# Redesigning a minibinder against a putative Pseudomonas quinol monooxygenase

Target, a putative quinol monooxygenase from Pseudomonas: MSTTELENTQVHIIATLKAIAGEESRLAEMLSVLVSASRAEPGCIHYVLHVDTEHSGTFVIYEAWSSQAALDEHTTTAHFLSFVSAAESLCSEPTHLQTLKLIR

Starting binder, 79 residues: SRARARRRRKRLREILIALEVYRRYNWGSRSLYDKIEREAREEMEDPDVDEENRALLEEILDKVEELRRILREREEAAQ

Co-folded model of the target and the binder:
Amino acid sequence: MSTTELENTQVHIIATLKAIAGEESRLAEMLSVLVSASRAEPGCIHYVLHVDTEHSGTFVIYEAWSSQAALDEHTTTAHFLSFVSAAESLCSEPTHLQTLKLIR
Amino acid sequence: SRARARRRRKRLREILIALEVYRRYNWGSRSLYDKIEREAREEMEDPDVDEENRALLEEILDKVEELRRILREREEAAQ
């Protein structure tokens, strides 16, 4: 497998979610469930939840998936689908996603 | 049964929300879209699918076609 193919295999993501005022604790609970279930997936390398210390109710997830196929599988799971369904009523704006490539 | 139809409807609506997420963020792959389409077409052949769930399945198929078009355009732009 070429170096380019190996570098293009992993998918890294930063996801930023902003809670509707008053929904911060509920979003955090839903995210904790999502994190736990996502970490159990065979293709999950990292799935780490953070809260922004300066913006109340802003959460950031760092994700790393072993391949595009692993990420695709993640987006079809019950825990992912349940979360995105609930997120419409919990988030004040669309989730911001950055897709990243590991370079070092 | 009505409970099964409600569970299917909930799942199909979740898929539609996920498809809108894929569209918004340019997320997903050809193989993912193919899988969703194949499964939706298989479900449409189930005689127990009610009219509301059939309409949701048709909507899923329409959105998958839109996502394929967007993916093709994105791939061509990256050339």

The site lay along the target's helical stretch from Q68 to E88, together with strand residues I13 and L97 and loop residues P94 and T95. The binder met it with two helices and their connecting loop. All structures and outcomes here were computed from modelled complexes, and none was measured. Each step made replacements in the running best, initially the starting binder, and was compared with it.

## 1. E14→I + I17→F + R24→W

Predicted affinity decreased sharply. In the binder's first helix, E14 had rested on target L81 and S85, I17 on V84, S85 and E88, and R24 on P94. With all three hydrophobic replacements in place, no reliable pose emerged, leaving the cause unresolved.

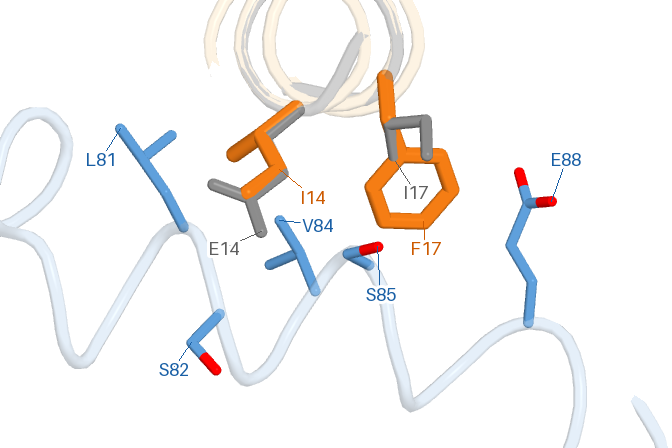
I17→F and E14→I overlaid on the earlier pose near target L81, V84 and S85, with old side chains gray, new ones orange and target residues blue. These views use one predicted model apiece and draw its polar contacts as dashes; the text counts only contacts that most of the models share.

## 2. I17→F + Y25→T

The modelled interaction became much stronger, and this became the running best. F17 only grazed target L81 and S85. Y25 had touched target T95 and L97 and hydrogen-bonded to the T95 backbone, whereas the smaller T25 lay against V84.

The binder shifted: A18 and V21 reached target L81, and R24 traded P94 for a salt bridge with E88, though some contact with T75 was lost. This reseating may have mattered more than either new side chain's own contacts.

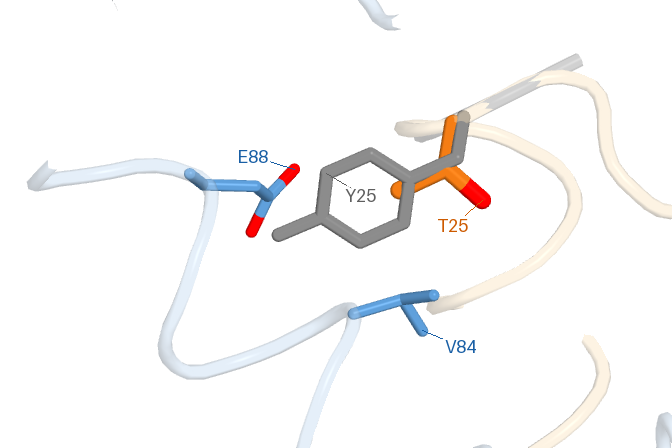
Y25→T near target V84 and E88, with the old binder overlaid on the new pose.

## 3. V21→F + S31→R

The predicted effect was negative. F21 exchanged valine's contact with target L81 for F80 and L97, keeping V84. In the second helix, R31 turned a hydrogen bond with target D72 into a salt bridge. However, the pose moved, costing binder R24 its salt bridge and A18 and W27 some packing. The contacts did not single out either replacement.

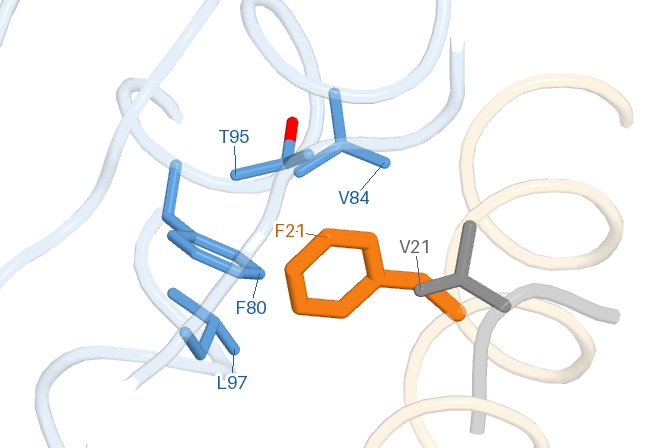
V21→F near target F80, V84 and L97, with the old binder overlaid on the new pose.

## 4. A18→F + R24→Y

By the model, this variant was far less likely to bind, and its placement was uncertain. Binder A18 had sat against target L81, where a ring may not fit, and tyrosine could not reproduce R24's charge pairing with target E88.

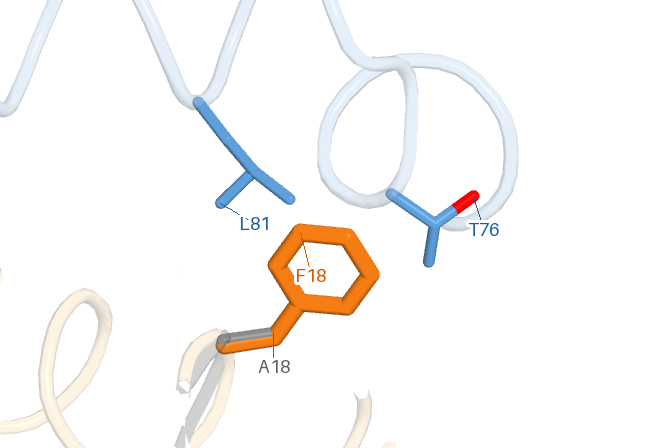
A18→F overlaid on the earlier pose near target T76 and L81.

## 5. F17→Y + Y22→E + N26→D

Predicted affinity fell steeply, with no dependable pose. Binder F17 had made only glancing contacts, and loop residue N26 no steady ones. Y22 had packed against target T75 and hydrogen-bonded to its backbone, so exchanging that ring for a charge was a plausible cause.

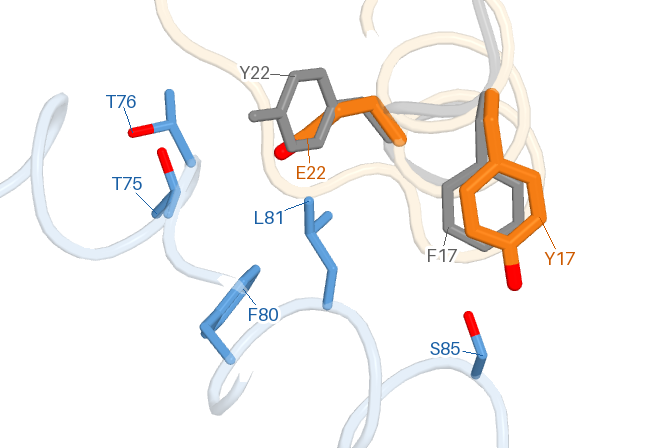
Y22→E and F17→Y overlaid on the earlier pose near target T75, F80 and L81.

## 6. A18→L + W27→L

The modelled interaction weakened greatly, and the binder found no convincing position. Its loop residue W27 had covered target F80, V84 and L97. Leucine offered less surface there, while at binder position 18 it may have crowded target L81.

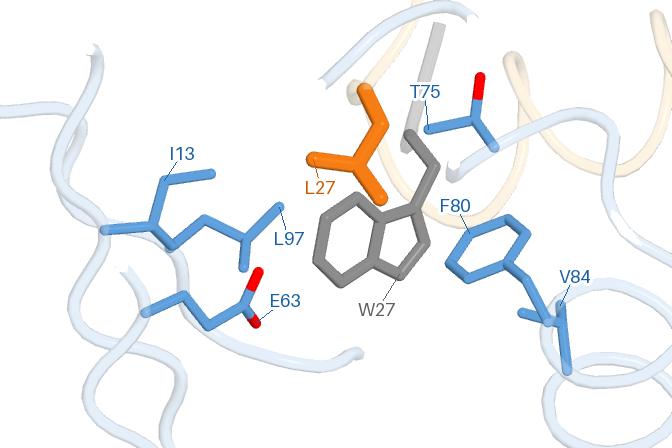
W27→L near target F80, V84 and L97.

## 7. Y22→V + R24→G

The predicted effect was strongly negative, leaving no trustworthy pose. The binder gave up both the ring on target T75 and the arginine paired with E88. Glycine also tends to destabilize helices.

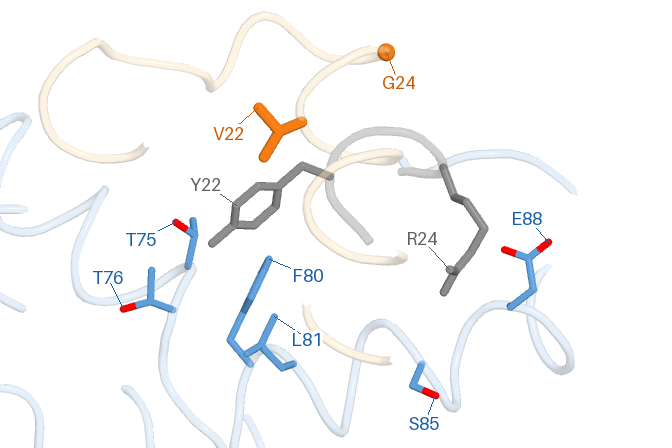
Y22→V and R24→G near target T75, F80 and E88.

## 8. R7→A + V21→F + Y22→F

Predicted affinity increased, and all three replacements were carried forward. Binder position 7 made no steady target contact before or after. F21 moved from valine's partners, target L81 and V84, to V84, T95 and L97. F22 lost tyrosine's hydrogen bond but packed on target T75 and F80.

The pose shifted, again breaking binder R24's salt bridge. The adjacent rings probably suited this largely nonpolar patch. Compared with step 3, the result showed that F21's value could not be judged apart from its companions.

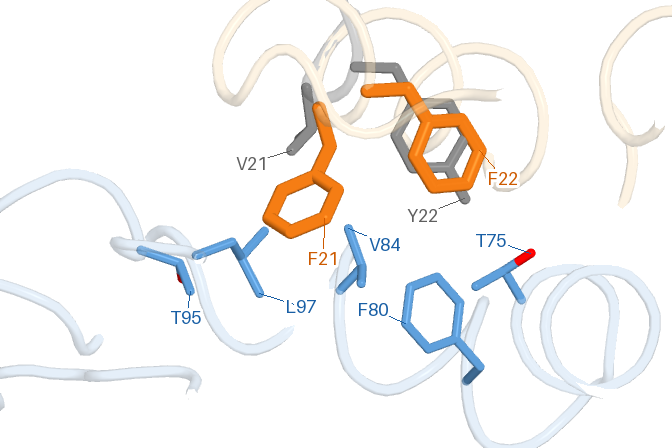
V21→F and Y22→F near target T75, F80, V84 and L97, with the old binder overlaid on the new pose.

## 9. E14→R + F21→H + L32→V

Binding became much less likely in the model, and no pose was well defined. R14 reversed a charge beside target L81, and H21 brought a polar ring to the patch around V84 and L97. V32 shortened the second-helix side chain resting on target D72. Any of these could have contributed.

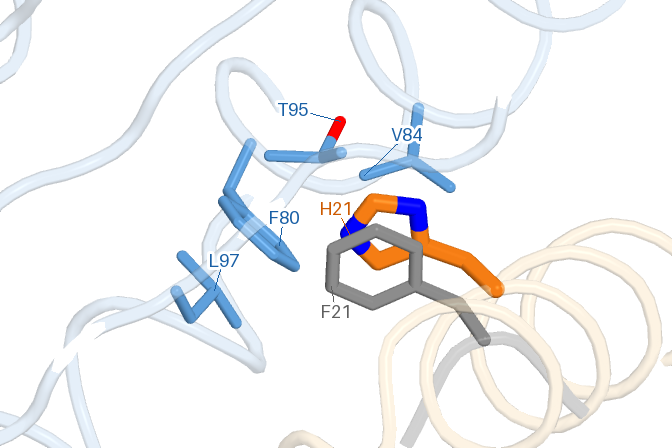
F21→H near target F80, V84, T95 and L97.

## 10. E14→D + I15→L + W27→L + E45→Q

The modelled interaction grew stronger, giving a new running best. The shorter D14 kept its contact with target L81 and added a hydrogen bond to S85. L15 settled against L81, which isoleucine had only brushed. L27 retained just target L97, giving up tryptophan's contacts with I13, L71, T75 and F80 and its hydrogen bond to T99. Position 45, in the second helix, stayed off the interface.

Binder K10 also gained a hydrogen bond to target S82, F21 reached F80, and R24 reached P94. A closer fit along the first helix may have outweighed the loop's losses.

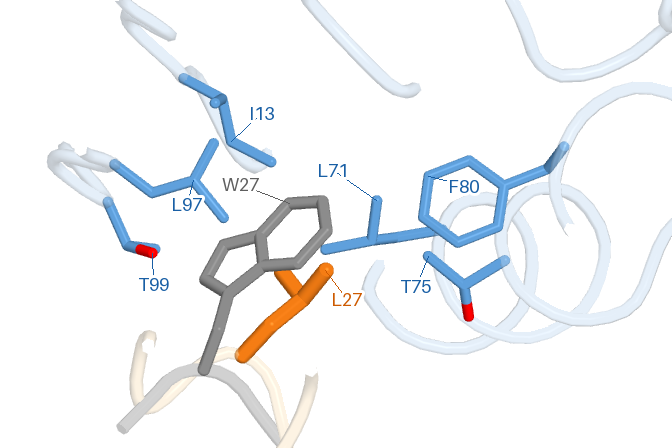
W27→L near target I13, L71, T75, F80 and L97.

## 11. L27→Y + L32→H

Predicted affinity dropped substantially. Y27 extended beyond target L97 to I13, L71 and T75. H32 added contacts with target T75 and T76 but lost the backbone hydrogen bond to D72. Meanwhile, binder K10, L15 and F17 lost target S82, L81 and V84 respectively, suggesting that local gains came at the first helix's expense.

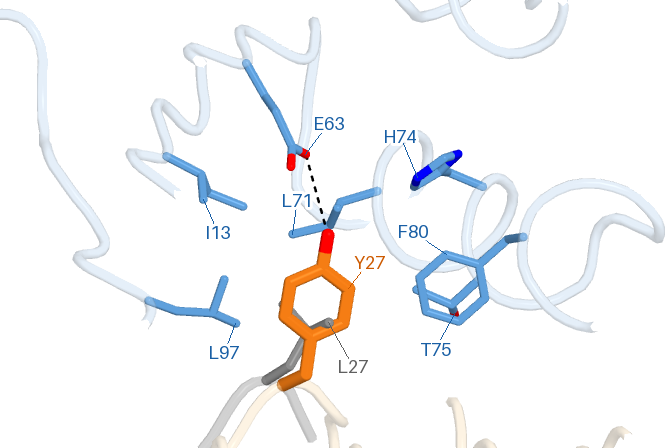
L27→Y near target I13, L71, T75 and L97.

## 12. A18→M + R24→E + L27→K + S29→H

The model rated binding far less likely and could not place the binder reliably. M18 added bulk near target L81 and V84, while E24 replaced an arginine hydrogen-bonded to the T95 backbone. K27 put a charge by nonpolar target L97, and H29 replaced the serine bonded to Q68. Their effects could not be separated.

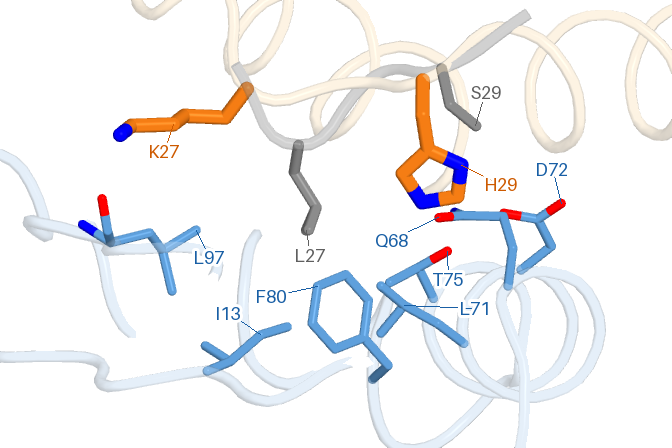
L27→K and S29→H overlaid on the earlier pose near target Q68, D72 and L97.

## 13. D14→L + L15→V + A18→K

The predicted effect was heavily negative, with no settled pose. All three binder positions had bordered target L81. L14 could not make aspartate's hydrogen bond to target S85, V15 had less reach, and K18 introduced a long, charged side chain where alanine had sufficed.

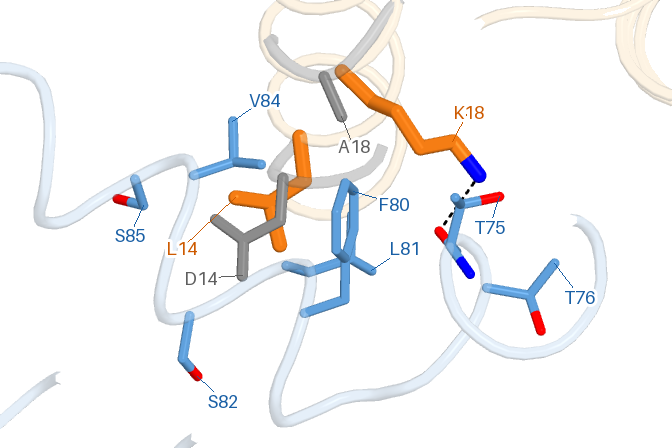
A18→K and D14→L near target L81, S82 and S85.

## 14. F17→N + F21→P + F22→L

The modelled interaction was far weaker. Three rings had spanned target T75, F80, V84, S85, E88, T95 and L97. In the shifted pose, N17 had no steady partner, P21 touched only target E88, and L22 only V84. Proline probably distorted the helix too. Binder R24 regained its salt bridge with target E88, evidently too little compensation.

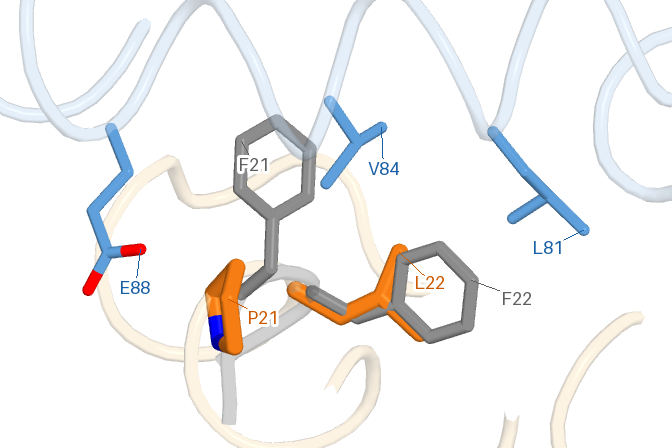
F21→P and F22→L near target L81, V84 and E88, with the old binder overlaid on the new pose.

## 15. F17→N + F22→A + S31→L + K35→R

Predicted affinity decreased. N17 hydrogen-bonded to target S85 but lacked the ring's contacts with V84 and E88, and A22 left T75 and F80. L31 traded a hydrogen bond to target D72 for packing on D72, E73 and T76. R35 preserved lysine's salt bridge to target E73 and hydrogen bond to T76. The decline was smaller than in step 14, perhaps because binder F21 remained.

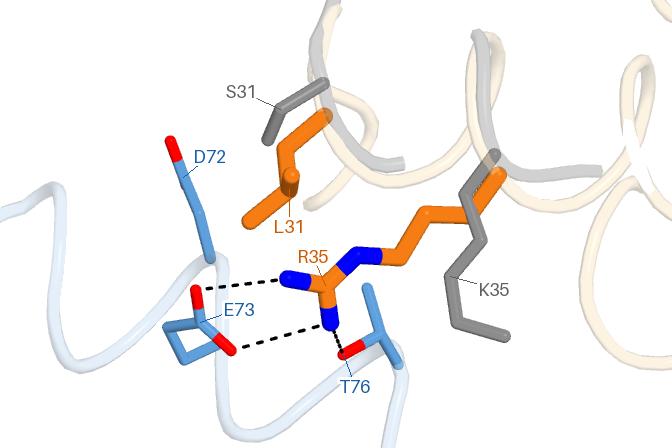
K35→R and S31→L near target D72, E73 and T76, with the old binder overlaid on the new pose.

## 16. K10→L + F22→I + L27→V

The predicted effect was large and negative. L10 lost the hydrogen bond to target S82, and I22 scarcely reached T75, leaving F80 altogether. V27 kept target L97 and made a backbone hydrogen bond to Q68, but binder S29 lost its own bond there. Binder L15 and F17 also shed contacts, suggesting a looser first helix.

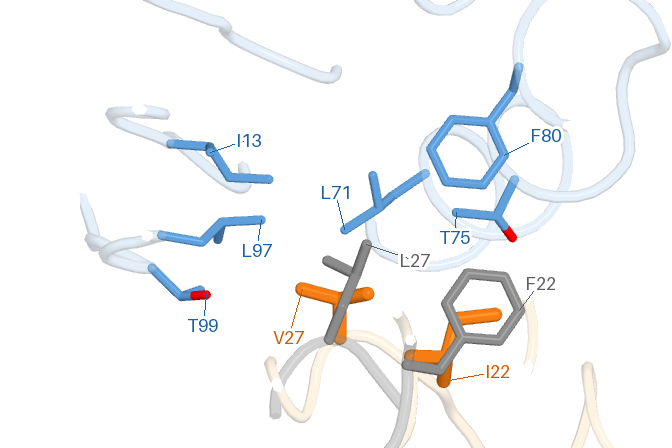
L27→V and F22→I near target T75, F80 and L97.

## 17. F17→Y + F22→I + L27→I + L32→Q

The modelled interaction weakened considerably. Y17 kept target S85 and E88 but lost V84, and I22 again only skimmed T75. I27 behaved like V27, while Q32 exchanged the backbone hydrogen bond to target D72 for a bond to T75. Losing the ring at binder position 22, as in step 16, was a plausible shared cause.

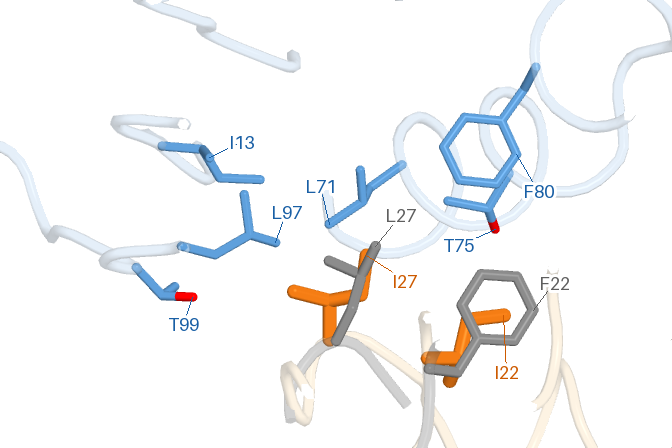
L27→I and F22→I near target T75, F80 and L97.

## What the predictions favor

The best design came from step 10 and also carried the replacements from steps 2 and 8. Its interface was modelled with confidence, and its predicted affinity was far above the starting binder's.

Final binder: SRARARARRKRLRDLLFALEFFRRTNLGSRSLYDKIEREAREEMQDPDVDEENRALLEEILDKVEELRRILREREEAAQ

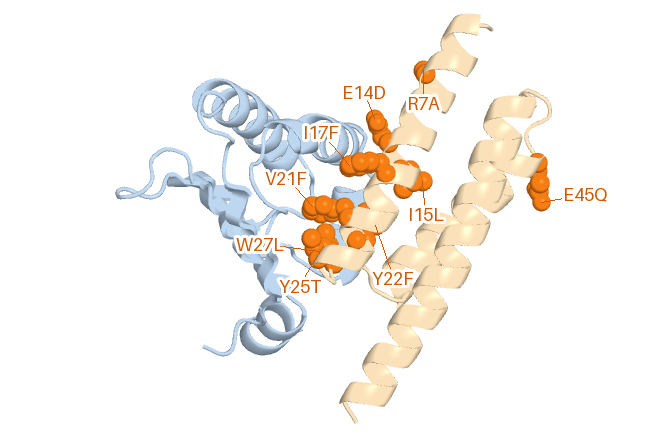
The final complex, with the target pale blue, the binder pale orange and side chains changed from the start as orange spheres.

Because replacements came in groups, these preferences are inferences. The predictions favor a nonpolar core of phenylalanines at binder positions 17, 21 and 22, covering target T75, F80, V84 and L97. Around it, they favor binder L15 against target L81, and the modest-sized T25 and L27 against L97.

At the edges, they favor polar partners: binder K10 for target S82, D14 for S85, R24 for the T95 backbone, S29 for Q68, S31 for D72 and K35 for E73. Binder L32 and I36 add packing on target D72 and T76.

They argue against enlarging binder A18, removing the ring at position 22, or replacing R24 or L32, since every variant doing so fared worse. Proline in the first helix also looks unsuitable, as do added contacts that cost that helix its hold on target L81 through S85.